# Shaping a minibinder for a Corynebacterium methyltransferase domain

How do you persuade an oily patch on a protein to give up water for a partner, when that patch is fringed with charges? A binder has to cover the hydrocarbon without stranding the polar groups around it. That is the problem posed by our target, a methyltransferase domain protein from Corynebacterium, where the site spans both helices and strands.

The target sequence: MLDVGAGTGKFTQLLCESPRFDQVYALDPSMDMLRTLVRFAPVPAWQATAEHTGCAAQLFDAVTCAQAWHWVDTKQASAELDRITTRDAQVLLVWNTLDVTVPWVHRLSRIMHSGDMLTQGFLPSVYKPWIITDQVHDRWEQELLPAQVHELTHTRSYWLRSNERIRARVTANLSWYLGEHLGYGSNDVVTLPYRLDGFVLSKIAQKLP

The starting minibinder, 78 residues long: MLSKRTLRALLIAIVVRLFLSDGDSKDSRVFKERNDDGRIVIIIIINGQRIKFTVPDDDDDDEDYVTEVVKRVEELLS

Predicted starting complex, target first:
């Protein structure tokens, strides 16, 4: 199976640890992420995109794309995944995001610049021959102290790429929002709701000529 | 073919993996409780953080599903 947009390999490792999957392969456009991935996942991995994998045709019976499908050209990626997969192949698309359908969480996400934007009733864009044949939608909660919400913010791309002035503004806004607006003291538990969205893609069965 | 239960178990494992830092899981544990609604809640504690999944009150075999999920999470934490 192929993990597309594998990043640092957290999902790739999970796939390798499962007895349900034989050989796992990984690709990501970022060489820096792949350098991290190969330290922790003993899999063949290479630099490529979902639109241009560099693979031969009909190699994979399964493809996964976790936290990455919203970055791809979905028409080109759908065609490339069709080319490299077998007739009965399945694709799994996965999102794990803050539940911005809850208004206070939506504002939190904007303050953190976390990029979580999935709406109620979200469906990924996919192109023939792919259709969504199954979906799983779940919710989970993370219990944090306000200081840990600040730590979570420091893991986001926006924070990591920001200068000290922008970081100070984000910190001030987050402190005000949690403490003054929402009323959390430093020992009060903040319960963050998340949504977990999985979509199984299958190829439309073709009629024989 | 992935069943809905297998897919949901895989997605829960993805969440657990996000909280595992570089192999450190000293104070990690997983267990089940029933909430006030009578639904089973899977509680996962990883590095002092508490994560909750409410098990759907679907038909039959909830006990088998929950046992499989707990076992899989225990394997990730070990």
């Amino acid at each position: 199976m192929l993990d597309v947009g594998a990043g640092t390999g957290k999902f790739t490792q999970l796939l390798c640890e499962s007895p349900r999957f034989d050989q796992v392969y990984a690709l990501d456009p970022s060489m820096d992420m792949l350098r991290t991935l190969v330290r922790f996942a003993p899999v063949p991995a290479w630099q490529a995109t979902a639109e241009h994998t560099g693979c031969a045709a009909q190699l994979f019976d399964a493809v996964t794309c976790a936290q990455a499908w919203h970055w791809v050209d979905t028409k080109q990626a759908s065609a490339e995944l069709d080319r490299i997969t077998t007739r009965d192949a399945q694709v799994l698309l996965v999102w794990n995001t803050l539940d911005v359908t809850v208004p206070w969480v939506h504002r939190l996400s904007r303050i953190m610049h976390s990029g979580d934007m999935l709406t109620q009733g979200f469906l990924p864009s996919v192109y023939k021959p792919w259709i969504i044949t199954d979906q799983v939608h779940d919710r989970w909660e993370q219990e944090l102290l306000p200081a840990q919400v600040h730590e979570l913010t420091h893991t986001r791309s926006y924070w990591l790429r920001s200068n000290e002035r922008i970081r100070a503004r984000v910190t001030a806004n987050l402190s005000w929002y949690l403490g003054e607006h929402l009323g959390y003291g430093s020992n009060d538990v903040v319960t963050l709701p998340y949504r977990l969205d999985g979509f199984v893609l299958s190829k439309i069965a073709q009629k024989l000529p | 073919m992935l069943s809905k239960r297998t897919l949901r178990a895989l997605l829960i494992a993805i969440v657990v993996r996000l909280f595992l830092s570089d192999g450190d899981s000293k104070d990690s544990r997983v267990f089940k409780e029933r909430n006030d609604d009578g639904r089973i809640v899977i509680i996962i504690i990883i590095n002092g953080q508490r994560i909750k999944f409410t098990v759907p009150d679907d038909d039959d075999d909830d006990e088998d599903y929950v046992t499989e999920v707990v076992k899989r999470v225990e394997e990730l934490l070990s």

Every structure and outcome here is a computed view of the interface, and none comes from a laboratory measurement.

At the outset, the binder lays its first helix across the target's Phe11, Leu14, Val136 and Leu196. Its third strand runs alongside target Glu141 and Glu143, and its second helix reaches target Leu14. We compare each variant with the working design, the best one so far.

## Threonine in place of Ile12

We begin in the binder's first helix with threonine in place of Ile12, and predicted affinity holds steady. Isoleucine only grazes target Leu196, and threonine does the same. Small gains elsewhere, including a hydrogen bond from binder Thr6 to target Arg20, bring no net benefit. This position seems peripheral enough to accept a small polar group. We keep the starting design.

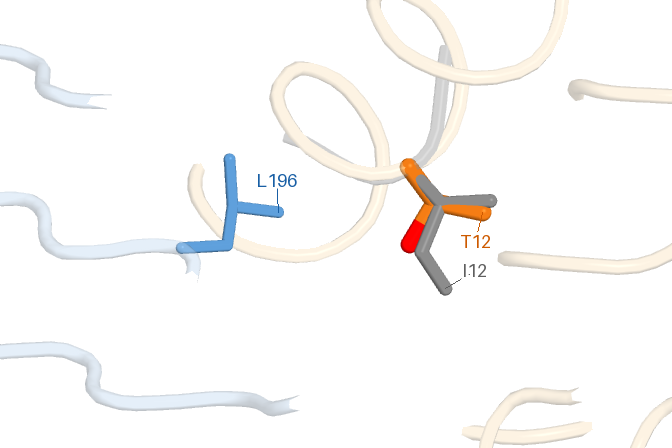
Threonine in place of binder Ile12, near target Leu196, with the old side chain gray, the new one orange and the target's residues blue. Throughout, dashed lines are the polar contacts of just the one model drawn; the text follows the consensus of the predictions, so the two can differ.

## Glutamine in place of Val15, leucine in place of Phe53

With glutamine in place of Val15 and leucine in place of Phe53, computed binding goes down. In the working design, both residues lean on target Trp140, one from the first helix and one from the third strand, and Val15 also meets target Leu196. The variant has no reliable placement on the target, so we cannot read its contacts. A polar amide and a lost aromatic ring could each spoil the covering of that tryptophan, but we cannot separate them. Neither mutation stays.

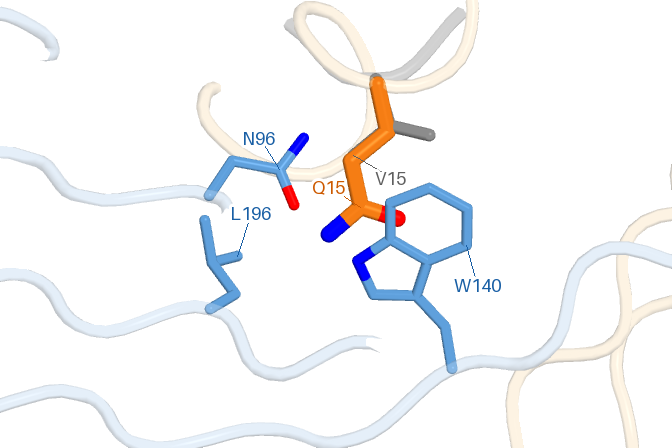
Glutamine in place of binder Val15, with target Asn96, Trp140 and Leu196.

## Serine in place of Leu76

Serine in place of Leu76, in the second helix, leaves the modelled interaction about as strong as before. The leucine rests against target Leu14, which serine hardly reaches. Binder Ile14 also loses that partner, and binder Lys4 loses its salt bridge to target Asp134. Apparently these contacts can go at little cost. With nothing gained, Leu76 remains.

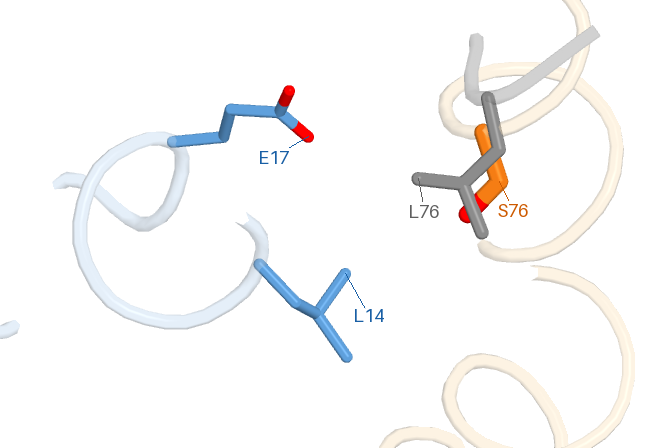
Serine in place of binder Leu76, beside target Leu14 and Glu17.

## Leucine in place of Ile14 and of Ile51

Putting leucine in place of both Ile14 and Ile51 is expected to help. In the first helix, binder residue 14 keeps target Phe11 and gives up target Leu14. On the strand, residue 51 keeps target Trp140 and adds Gln142. Binder Arg17 and Leu18 pick up target Gln13 and Lys10, respectively, while binder Leu11 slips off target Val136.

Leucine has the same atoms as isoleucine but branches farther from the backbone, so the gain plausibly comes from shape. We cannot say which position is responsible. Both leucines enter the working design.

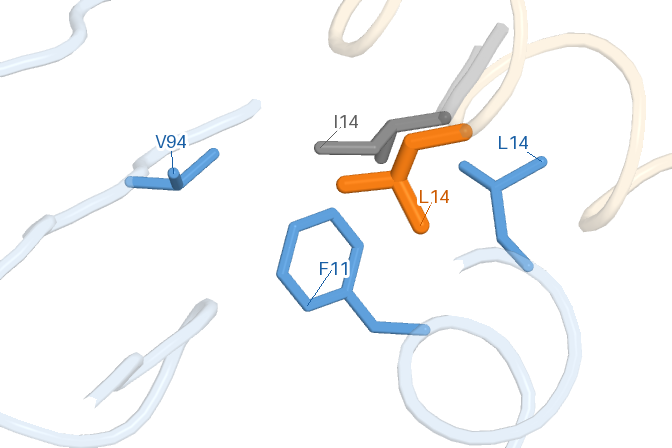
Leucine in place of binder Ile14, with target Phe11, Leu14 and Val94.

## Glutamine in place of Leu7, histidine in place of Ile12, serine in place of Asp22

Now take glutamine in place of Leu7, histidine in place of Ile12 and serine in place of Asp22. Predicted affinity falls sharply, and no trustworthy bound arrangement emerges. Leu7 normally nestles against target Leu92 and Val136, a hydrocarbon surface with little to offer an amide. Ile12 is at the margin, and Asp22, in a loop, has no lasting partner. Losing Leu7 is therefore a natural suspect, although histidine could also crowd a spot where threonine fits. We discard all three.

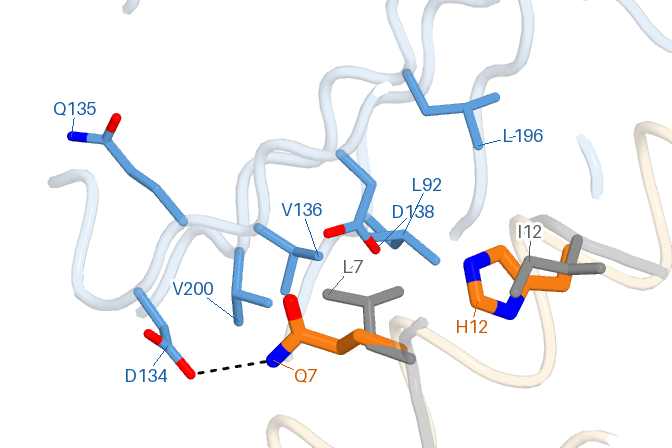
Glutamine in place of binder Leu7 and histidine in place of Ile12, with target residues including Leu92, Val136 and Leu196.

## Proline in place of Asp57

Proline in place of Asp57 makes no appreciable difference to computed binding. Neither side chain maintains contact with the target from this binder loop, which probably explains why removing a charge and restricting the backbone matter so little. The working design is unchanged.

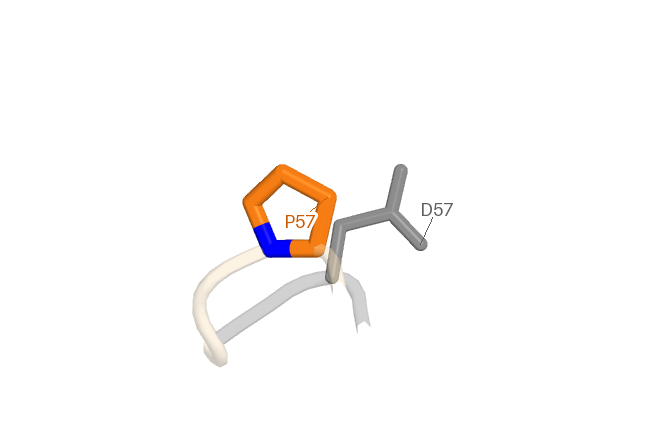
Proline in place of binder Asp57, with no target residue near enough to draw.

## Tyrosine in place of Leu51

Back on the third strand, tyrosine in place of Leu51 is predicted to impair binding. Tyrosine retains the leucine's contacts with target Trp140 and Gln142, and even adds a hydrogen bond to Gln142, so the contacts do not explain the loss. Perhaps the rigid ring fits less comfortably. A new hydrogen bond need not be a net gain, since both partners must first give up water. Leucine stays.

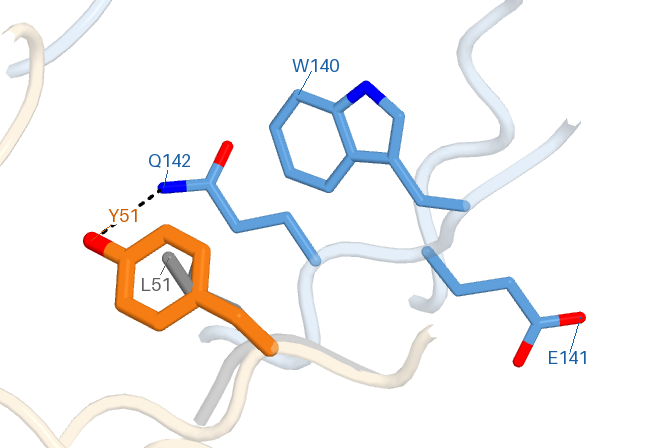
Tyrosine in place of binder Leu51, with target Trp140, Glu141 and Gln142.

## Tyrosine in place of Leu14

With tyrosine in place of the binder's Leu14, the modelled interaction gets much stronger. Leucine lies against target Phe11 alone. Tyrosine keeps that contact and extends to target Lys10, Ala66 and Val94. The likely explanation is that its broad ring fills space that leucine leaves empty, meeting an aromatic neighbour and aliphatic surfaces together. Because this is a single mutation, we can give it the credit. Tyr14 joins the working design.

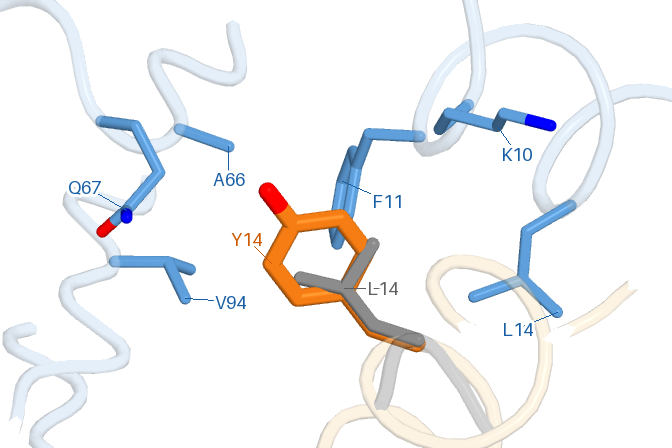
Tyrosine in place of binder Leu14, among target Lys10, Phe11, Leu14, Ala66, Gln67 and Val94.

## Proline in place of Asp22

Predicted affinity is essentially unchanged by proline in place of Asp22. In the current working design, this loop aspartate has come to rest against target Phe40, and proline lets that contact go. A carboxylate is an indifferent partner for a phenyl ring, so there may be little to lose. We retain Asp22.

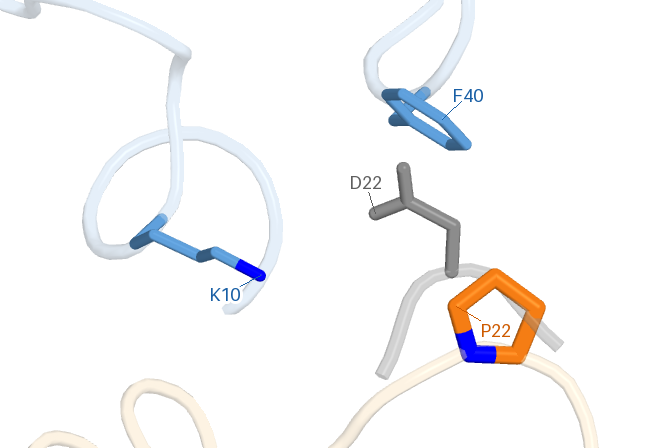
Proline in place of binder Asp22, near target Lys10 and Phe40.

## Tryptophan in place of Gln49, glutamine in place of Leu51, glycine in place of Leu76

Together, tryptophan in place of Gln49, glutamine in place of Leu51 and glycine in place of Leu76 are expected to hurt badly. On the strand, tryptophan trades a hydrogen bond to target Gln142 for contact with target Leu144, Gln148, Glu151 and Leu152. Gln51 still meets target Trp140 but loses Gln142. Gly76 leaves target Leu14 and only brushes Glu17, while binder Arg17 gains contacts with target Lys10 and Leu14.

Since serine is tolerated at 76, suspicion falls on the strand, where both residues lose their hold on Gln142. Still, glycine can destabilize a helix, so the cause remains open. None of these is carried forward.

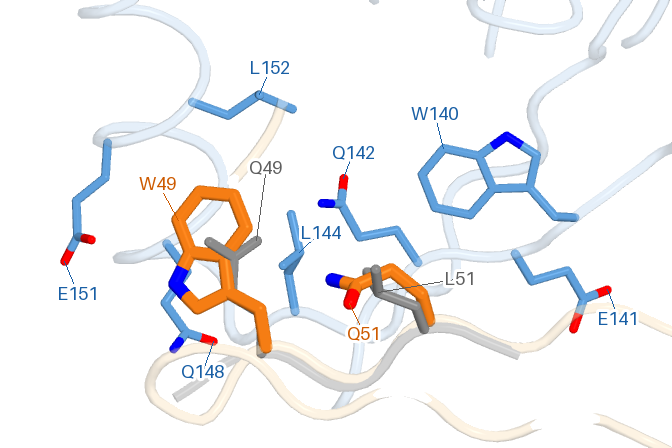
Tryptophan in place of binder Gln49 and glutamine in place of Leu51, with target residues including Trp140, Gln142, Leu144, Gln148 and Leu152.

## Valine in place of Leu2, proline in place of Lys52

Computed binding goes down steeply with valine in place of Leu2 and proline in place of Lys52. Near the binder's amino terminus, Leu2 only skims target Arg20 and Phe21, whereas valine settles against Phe21 and Leu92 and makes a backbone hydrogen bond to Gln90.

On the strand, Lys52 pairs its backbone with target Glu141 and, in the working design, forms a salt bridge with Glu143. Proline still touches Glu141 but makes neither bond, and the backbone pairing of binder Arg50 with Glu143 also disappears. Proline has no amide hydrogen to donate, so broken strand pairing is the likeliest cause, though it is not tested alone. We keep neither mutation.

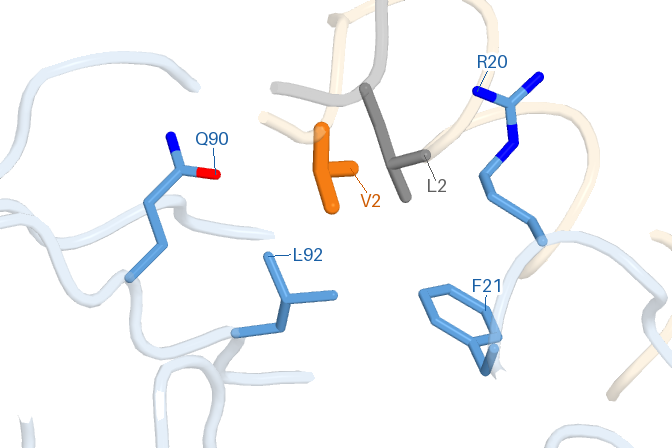
Valine in place of binder Leu2, with target Arg20, Phe21, Gln90 and Leu92.

## Isoleucine in place of Leu2, leucine in place of Arg17

Isoleucine in place of Leu2, with leucine in place of Arg17, leaves computed binding level. Residue 2 remains marginal, now just reaching target Gln90. In the first helix, residue 17 gives up target Lys10, Gln13 and a salt bridge to Glu17, and lies against target Leu14 instead, which binder Leu76 no longer contacts. The salt bridge looks replaceable, perhaps because new hydrophobic contact offsets its loss. The working design stands.

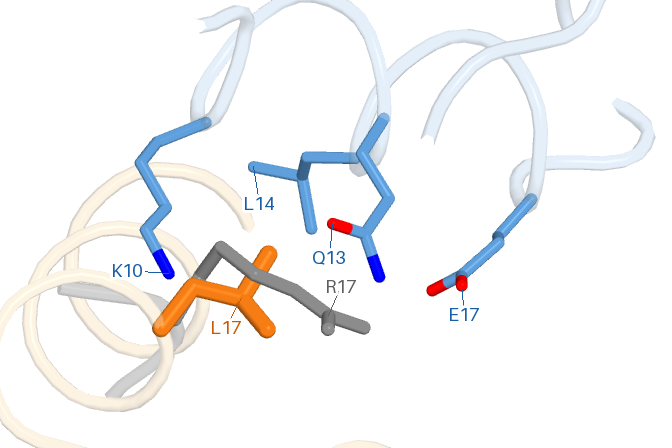
Leucine in place of binder Arg17, with target Lys10, Gln13, Leu14 and Glu17.

## Glutamate in place of Thr6

The modelled interaction is no stronger or weaker with glutamate in place of Thr6, early in the first helix. Threonine sits against target Arg20, and glutamate turns that contact into a salt bridge. Binder Arg72 also ceases to lie near Arg20's like charge. Both changes sound favorable, but water may compete well for charges at this edge. Thr6 stays.

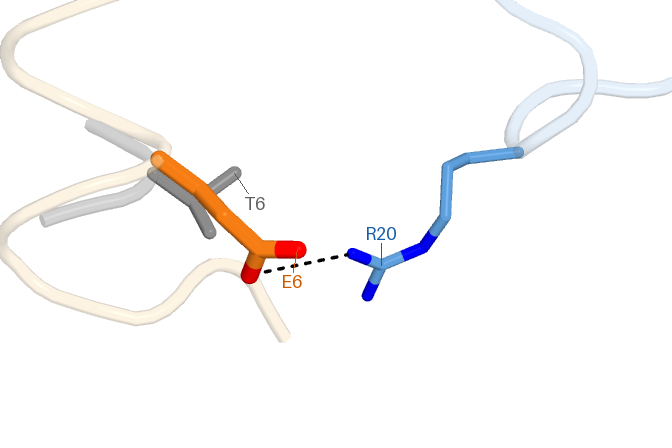
Glutamate in place of binder Thr6, beside target Arg20.

## Leucine in place of Lys4, methionine in place of Arg17, serine in place of Glu75

With leucine in place of Lys4, methionine in place of Arg17 and serine in place of Glu75, predicted affinity rises. At the start of the first helix, Leu4 still touches target Asp134, without lysine's salt bridge or its contact with Val136. Met17 gives up the bridge to target Glu17, keeps Gln13, adds Leu14 and makes a backbone hydrogen bond to Lys10. Residue 75, in the second helix, has no persistent target contact either way.

Flexible methionine may combine some of arginine's reach with leucine's hydrophobic contact, but no variant isolates it. All three mutations enter the working design.

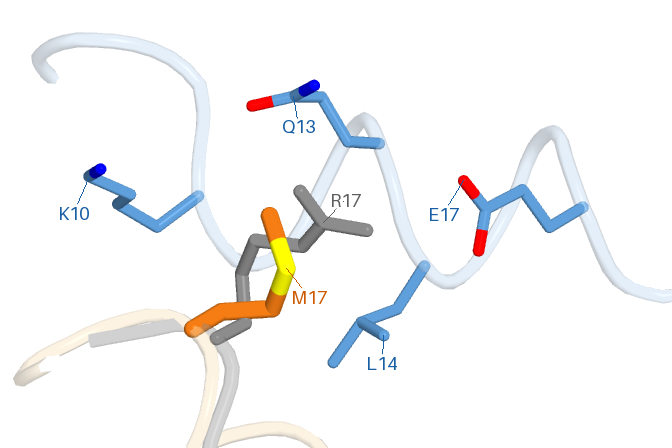
Methionine in place of binder Arg17, with target Lys10, Gln13, Leu14 and Glu17.

## Glutamine in place of Arg8, asparagine in place of Leu18

Glutamine in place of Arg8 and asparagine in place of Leu18, both in the first helix, weaken the modelled interaction. Glutamine keeps target Val136 but loses arginine's hydrogen bond to the backbone of His137. Leu18 covers target Lys10 and Asn96, while asparagine scarcely reaches Lys10. Binder Gln49 also loses target Gln148. Either the missing hydrogen bond or the reduced hydrophobic cover could account for the decline. We keep Arg8 and Leu18.

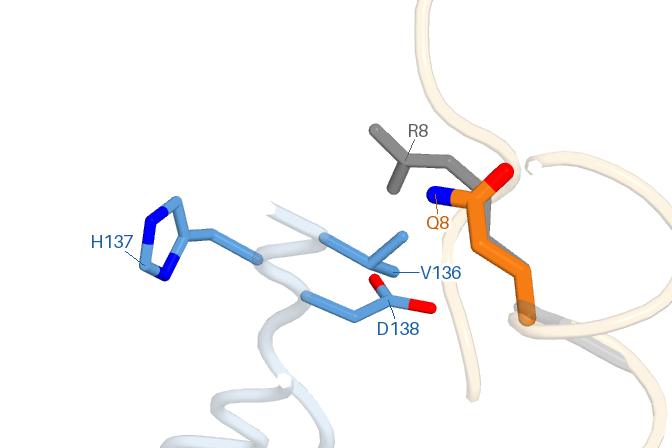
Glutamine in place of binder Arg8, with target Val136, His137 and Asp138.

## The final design

The best design overall carries leucine in place of Lys4, tyrosine in place of Ile14, methionine in place of Arg17, leucine in place of Ile51 and serine in place of Glu75. Its interface is confidently modelled, and its predicted binding is far stronger than that of the starting design.

The final sequence: MLSLRTLRALLIAYVVMLFLSDGDSKDSRVFKERNDDGRIVIIIIINGQRLKFTVPDDDDDDEDYVTEVVKRVESLLS

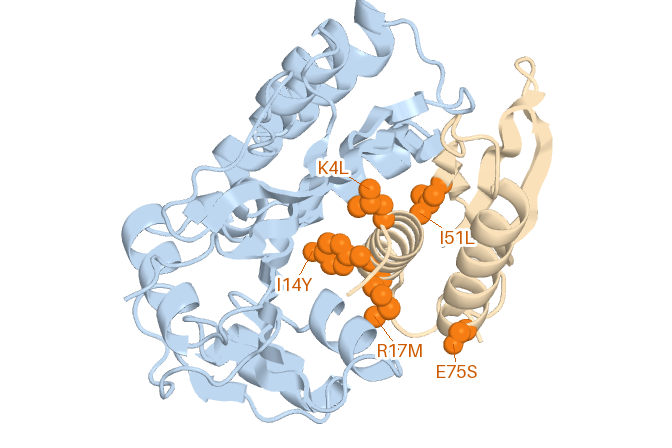
The whole final complex, with the target pale blue, the binder pale orange and the side chains that differ from the start as orange spheres.

## What this target wants from a binder

The predictions favor a hydrophobic helix face alongside a paired strand. The clearest preference is for tyrosine at binder position 14, spread across target Lys10, Phe11, Ala66, Gln67 and Val94. Around it, binder Leu7, Leu11 and Val15 cover target Leu92, Val94, Val136 and Leu196, and Met17 and Leu18 extend the surface near target Lys10. Binder Val15, Phe19, Leu51 and Phe53 gather around target Trp140, with leucine preferred to tyrosine at 51.

The polar contacts that appear worth keeping are the backbone pairing of binder Arg50 and Lys52 with target Glu143 and Glu141, and the hydrogen bonds from binder Gln49 to target Gln142 and from binder Arg8 to the backbone of target His137. Salt bridges from binder positions 4, 6 and 17 seem optional, and positions 12, 22, 57 and 76 tolerate some change.

The predictions argue against proline in the pairing strand and polar amides at binder positions 7, 15, 18 and 51, although each of those warnings comes from combined mutations. Above all, they favor side chains that fit the hydrophobic surface while leaving the strand pairing intact.